Designing a nanobody against a bacterial glutaminyl-tRNA synthetase

The target is a bacterial glutaminyl-tRNA synthetase, possibly a single domain of it: MRVVEASCGQCRLGLPGKDCDLAVRFDGRAYFVDGTSIDAHGDAHAKNGFCNAIRRAEVRGQVVGQRFVATHFRLLPDSTAAGH

The starting nanobody, numbered sequentially like the target: QVQLVESGGGLVQAGGSLRLSCAASGFTFPIAYMAWYRQAPGKEREWVAAIDTDGGRTRYADSVKGRFTISRDNAKNTVYLQMNSLKPEDTAVYYCNVITVVSGDNLAPYWGQGTQVTVSA

Every structure and every change in binding described here is a computed prediction, not a measurement.

1. What does R57I/R59K/N106Y do to the starting design? The nanobody's Arg57 and Arg59, in CDR2, form salt bridges with the target's Asp21, and Asn106 in CDR3 hydrogen bonds to the target's His72. Prediction: the variant ranks far lower, with no reliable binding pose. Isoleucine cannot form a salt bridge, which may contribute, but three simultaneous swaps obscure the cause.

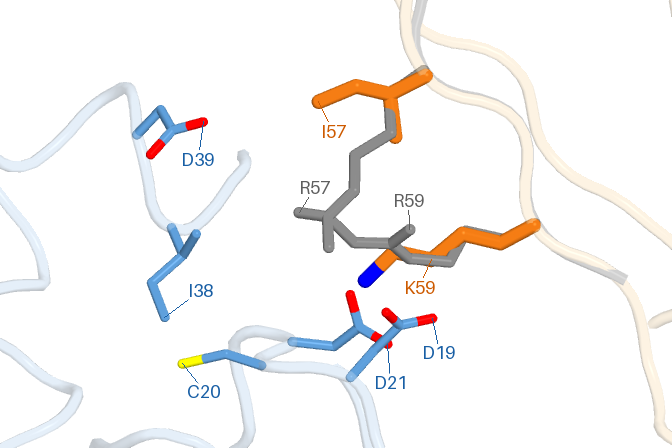
R59K and R57I overlaid on the earlier pose near target Asp19 and Asp21, with old side chains gray, new ones orange and target residues blue. The close-ups each come from a single predicted structure, whose polar contacts are dashed; the text counts only contacts that most of the models share.

2. How does V101L/D105G/N106D fare in CDR3? Val101 has no steady contact, Asn106 bonds to target His72, and Asp105 pairs backbones with target Phe73 while resting against Phe73 and Arg74. Prediction: it ranks lower. Both hydrogen bonds survive, and Leu101 grazes target Ala40 and His41. Glycine gives up the side-chain packing at 105 and may loosen the loop.

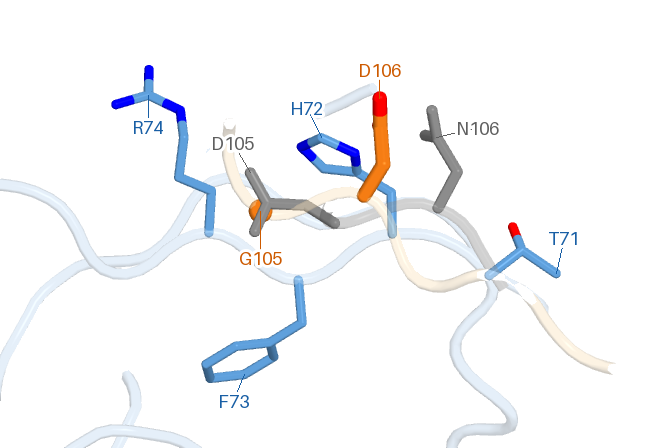
D105G and N106D beside target His72, Phe73 and Arg74.

3. What about Y33W/L107K? Tyr33 in CDR1 hydrogen bonds to target Asp34 and lies against Asp34 and Gly35. Leu107 in CDR3 touches target Gly35, Ala70 and Thr71, pairing backbones with Thr71. Prediction: this ranks far lower, and its placement is uncertain. Tryptophan may crowd the site, while lysine brings charge to an uncharged patch.

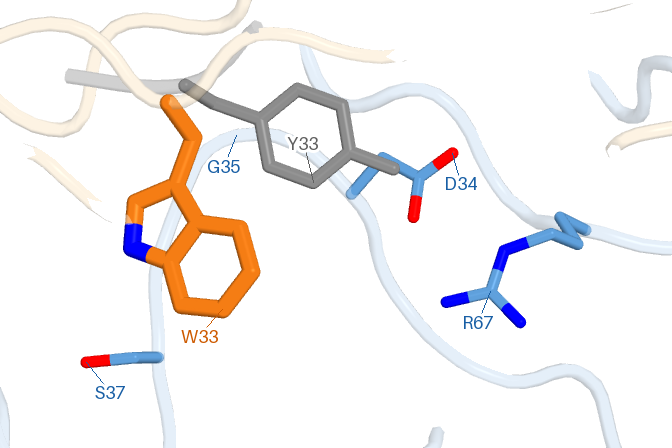
Y33W overlaid on the earlier pose near target Asp34 and Gly35.

4. And Y33R/L107H, at the same two positions flanking the target's Gly35? Prediction: again the variant ranks far lower and has no dependable pose. Arginine could in principle pair with target Asp34, but trading both an aromatic ring and a leucine for more polar groups probably costs packing.

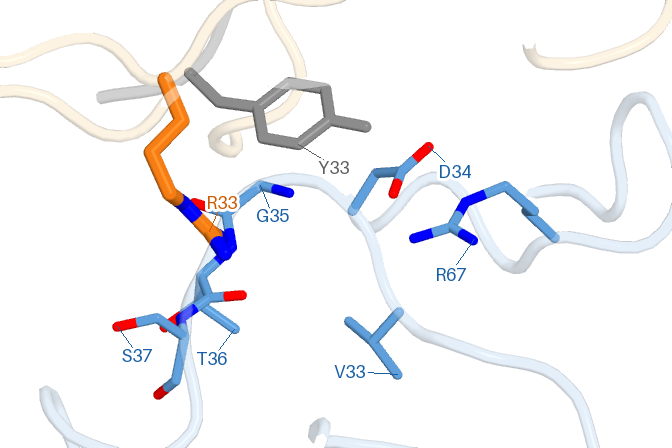
Y33R overlaid on the earlier pose near target Asp34, Gly35 and Ser37.

5. What happens with R59E/I99L? Arg59 pairs with target Asp21, and Ile99 in CDR3 sits against target Asp34 and Gly35. Prediction: the pair ranks far lower, without a trustworthy pose. Glutamate would face an aspartate, so repulsion is plausible, though the leucine may also matter.

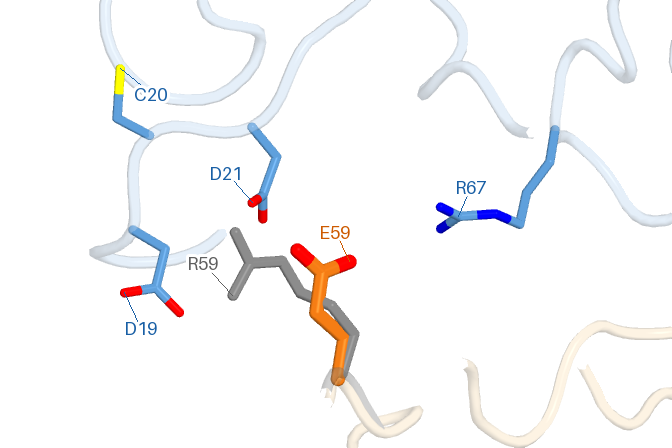
R59E overlaid on the earlier pose near target Asp19 and Asp21.

6. Where does I99N/D105E land? Ile99 covers target Asp34 and Gly35, while Asp105 meets target Phe73 and Arg74. Prediction: it ranks far lower, and no clear binding mode emerges. Glutamate preserves the charge at 105, making the lost hydrophobic side chain at 99 the likelier suspect.

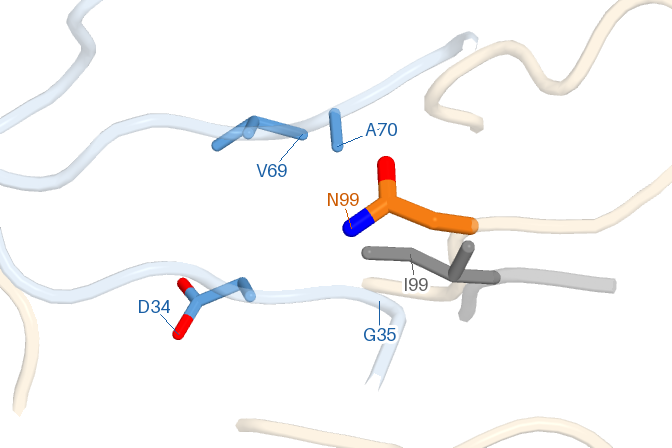
I99N overlaid on the earlier pose near target Asp34, Gly35 and Val69.

7. How about A32S/D105G/N106D? Ala32 in CDR1 only brushes target Gly35, while Asp105 and Asn106 lie along the target strand from His72 to Arg74. Prediction: the variant ranks lower, with an uncertain pose. Step 2 shares D105G/N106D, which casts suspicion on that pair without separating its members.

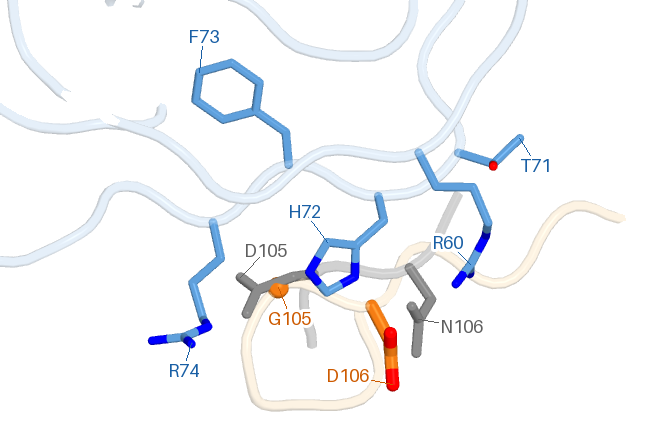
D105G and N106D near target His72, Phe73 and Arg74.

8. What follows from R59Y/P109G? Arg59 bridges to target Asp21, and Pro109 in CDR3 rests on target Val69 and Thr71. Prediction: it ranks far lower and cannot be placed with confidence. Losing a charge pair and replacing rigid proline with flexible glycine could both contribute.

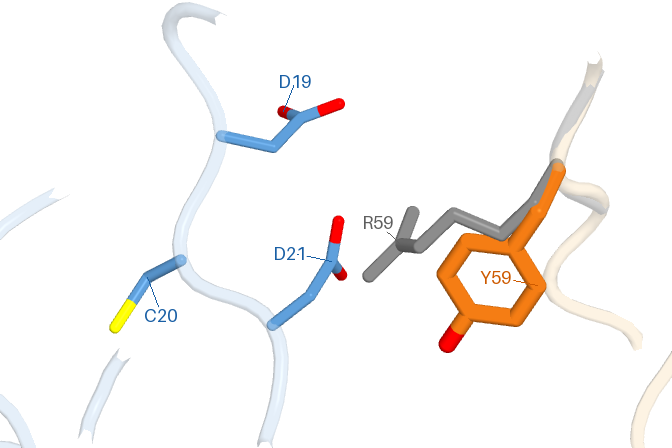
R59Y overlaid on the earlier pose near target Asp19, Cys20 and Asp21.

9. What does D105Y/L107F do? Asp105 contacts target Phe73 and Arg74, and Leu107 contacts target Gly35, Ala70 and Thr71. Prediction: this ranks higher and becomes the best design so far. Both backbone hydrogen bonds remain. Tyr105 leans on target Arg74, while Phe107 spreads across target Gly35, Thr36, Thr71, His72 and Phe73. The rings probably cover the strand more fully, though neither is tested alone.

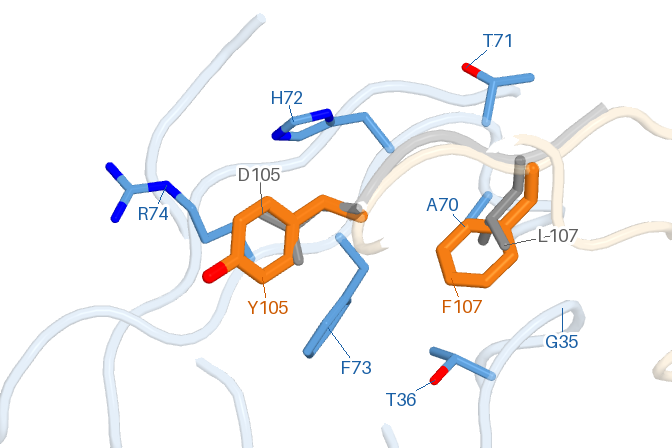
L107F and D105Y against target Gly35, Thr36 and the stretch from Ala70 to Arg74.

10. Building on that design, how does R59Y/Y105F/F107N fare? Arg59 now only skims target Asp21, Tyr105 leans on target Arg74, and Phe107 spans the patch around target Thr71. Prediction: it ranks far lower, with no reliable pose. Small, polar asparagine probably cannot replace the ring's packing, although R59Y also appears in the drop at step 8.

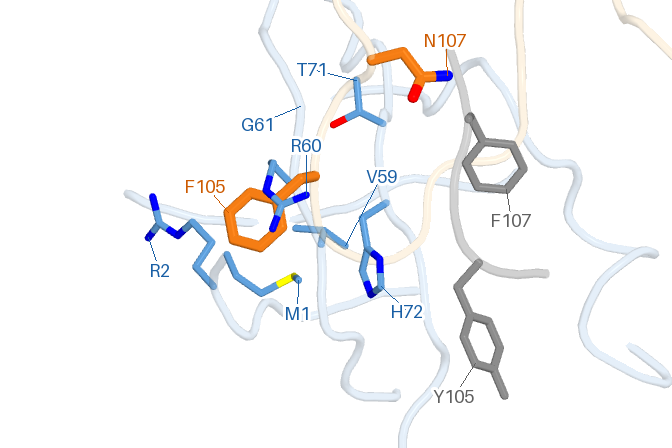
F107N and Y105F overlaid on the earlier pose near target Arg60, Thr71 and His72.

11. What about Y33F/D52H/D54R? Tyr33 touches and hydrogen bonds to target Asp34, while Asp52 and Asp54 in CDR2 have no steady contacts. Prediction: the variant ranks about level and is not kept. Phe33 still lies on Asp34 without the hydrogen bond, His52 brushes target Ser37, and Arg54 finds no lasting partner. The hydroxyl may be dispensable, or the other swaps may offset its loss.

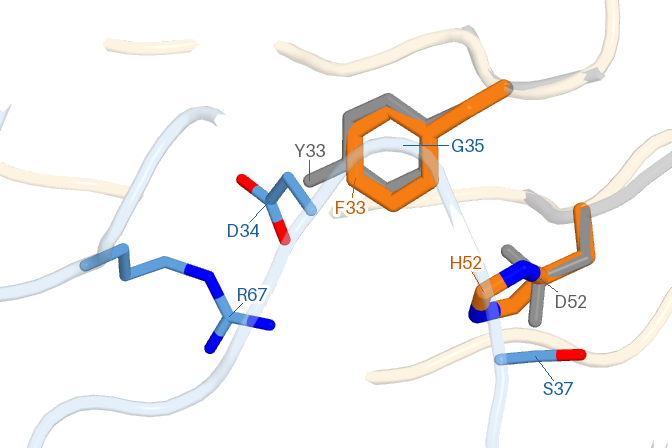
Y33F and D52H near target Asp34, Gly35 and Ser37.

12. How does Y33V/F107Y compare? Tyr33 holds target Asp34, and Phe107 covers target Gly35, Thr36 and the neighboring strand. Prediction: it ranks far lower, with no convincing placement. Valine may be too short to reach Asp34, or the added hydroxyl at 107 may fit poorly.

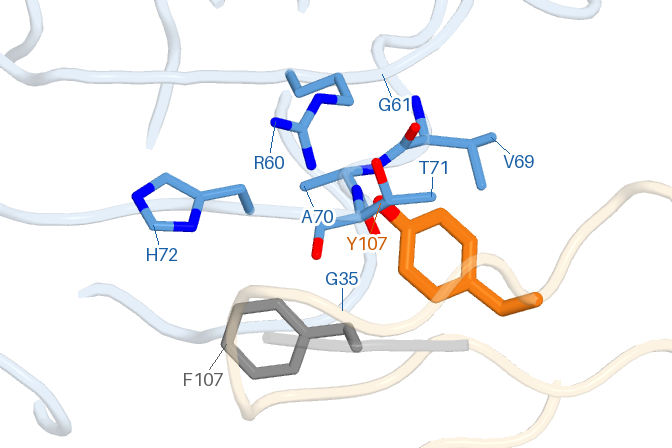
F107Y overlaid on the earlier pose near target Gly35, Thr71 and His72.

13. What comes of D54Y/P109L? Asp54 has no regular partner, and Pro109 sits on target Val69 and Thr71. Prediction: the pair ranks lower. Tyr54 grazes target Ser37 and the nanobody's Arg57 gains a hydrogen bond to the backbone of target Cys20, but Leu109 keeps only Val69. Proline's fit and rigidity may outweigh those additions.

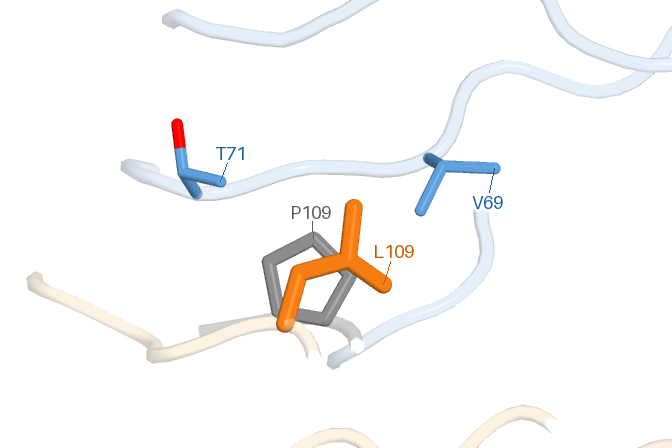
P109L beside target Val69 and Thr71.

14. What is the effect of R57K/I99M? Arg57 forms a salt bridge with target Asp21, and Ile99 lies against target Asp34 and Gly35. Prediction: it ranks far lower. Lys57 keeps the bridge, while Met99 trades Asp34 for target Val69. Tyr33 picks up Gly35, but Phe107 loses it and Pro109 loses Val69, suggesting that methionine disturbs its neighbors.

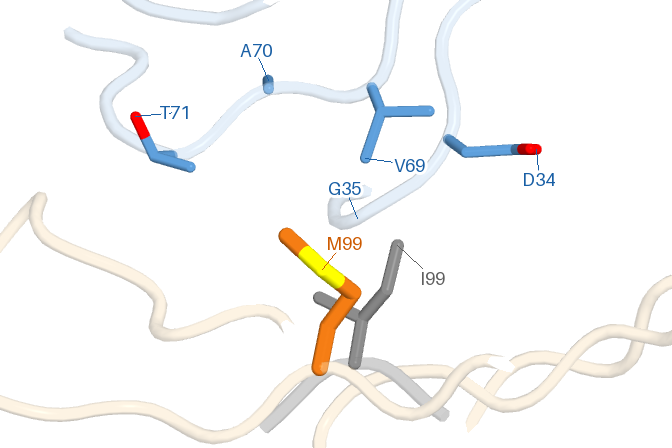
I99M among target Asp34, Gly35 and Val69.

15. And R57K/I99L, at those same contacts with target Asp21, Asp34 and Gly35? Prediction: this ranks lower, though less sharply. Lys57 merely brushes target Cys20 and Asp21, while Arg59 settles against Asp21. Leu99 keeps isoleucine's contacts and adds target Val69, which Pro109 again loses. With R57K shared, the gap from step 14 suggests leucine fits better than methionine.

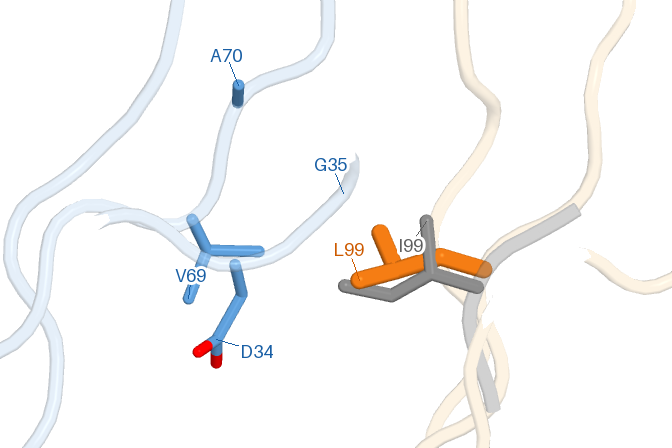
I99L among target Asp34, Gly35 and Val69.

16. Where does R59K/I99T land? Arg59 lightly touches target Asp21, and Ile99 covers target Asp34 and Gly35. Prediction: it ranks far lower, even though Lys59 forms salt bridges with target Asp19 and Asp21. Thr99 keeps only Gly35, a contact that Tyr33 gains and Phe107 loses. Poorer central packing probably outweighs the new charge pairs.

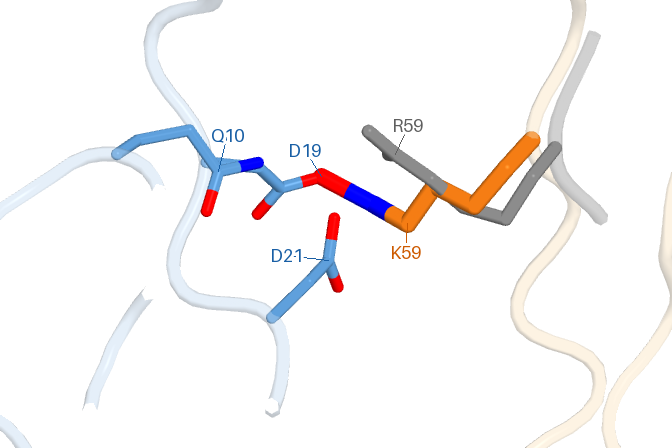
R59K near target Asp19 and Asp21.

17. What does D54R/N97E do? Neither Asp54 in CDR2 nor Asn97 in CDR3 touches the target consistently. Prediction: the variant ranks higher and is the new best design so far. Arg54 grazes target Asp39 and Ala40, and Tyr33 regains target Gly35. Glu97 sits near the like-charged target Asp34, normally a liability. Arginine may suit the acidic surface, but step 11 includes it without a gain, and the contacts leave this result largely unexplained.

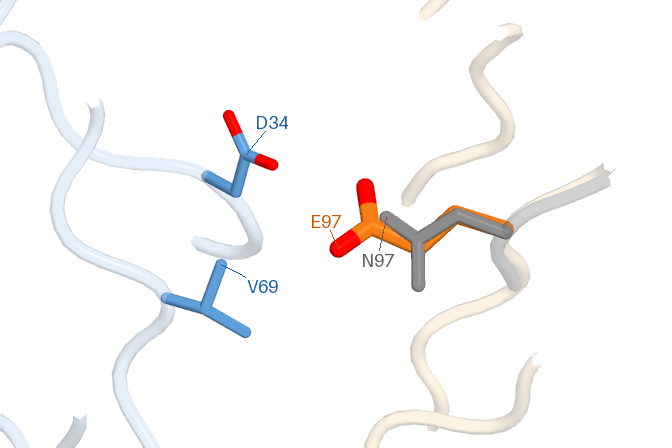
N97E near target Asp34 and Val69.

18. On that background, how does D52H/G55K/N106F fare? Asp52 and Gly55 in CDR2 lack steady contacts, and Asn106 hydrogen bonds to target His72. Prediction: it ranks higher and is kept. His52 rests on target Ser37, Lys55 forms a salt bridge with target Asp39, and Phe106 lies against His72 in place of the hydrogen bond. Better charge matching and added ring packing may both help, but their shares are unknown.

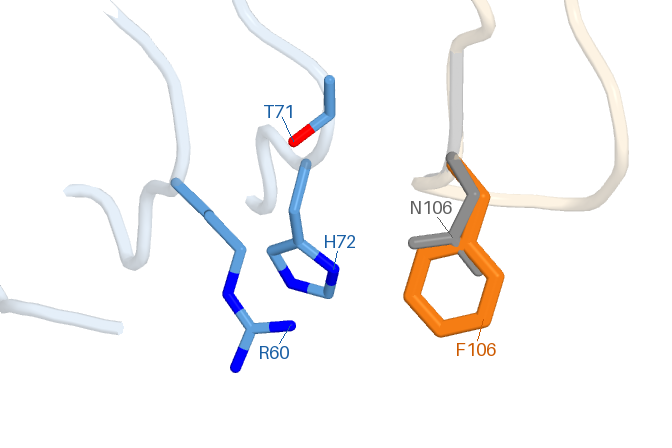
N106F near target Arg60, Thr71 and His72.

The best design overall carries D52H/D54R/G55K/N97E/D105Y/N106F/L107F. It ranks far higher than the start, and its predicted interface is confident.

Its sequence: QVQLVESGGGLVQAGGSLRLSCAASGFTFPIAYMAWYRQAPGKEREWVAAIHTRKGRTRYADSVKGRFTISRDNAKNTVYLQMNSLKPEDTAVYYCEVITVVSGYFFAPYWGQGTQVTVSA

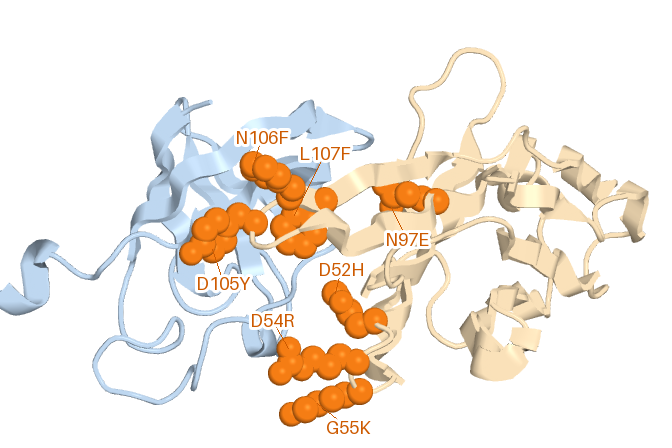
The final complex, with the target pale blue, the nanobody pale orange and side chains that differ from the start as orange spheres.

So what does this target want? The predictions favor aromatic side chains at nanobody positions 105 to 107, laid along the target strand from Thr71 to Arg74, with backbone hydrogen bonds to Thr71 and Phe73. Around target Asp34 and Gly35, they favor isoleucine at 99 and a tyrosine or phenylalanine ring at 33. Pro109 covers target Val69 and Thr71. The framework, never varied, adds Tyr37 on target Asp34 and Val64, Trp47 on target Arg67 and Trp111 on target Val64.

In CDR2, the predictions lean toward positive charge facing the target's acidic residues, with Lys55 at Asp39 and Arg59 at Asp19 and Asp21, while His52 covers Ser37. They disfavor designs that replace Ile99, Pro109, Arg57 or Arg59, put glycine at 105 alongside aspartate at 106, or place polar groups at 107. Because every swap comes with others, these preferences rest on combinations and remain inferences for any single position.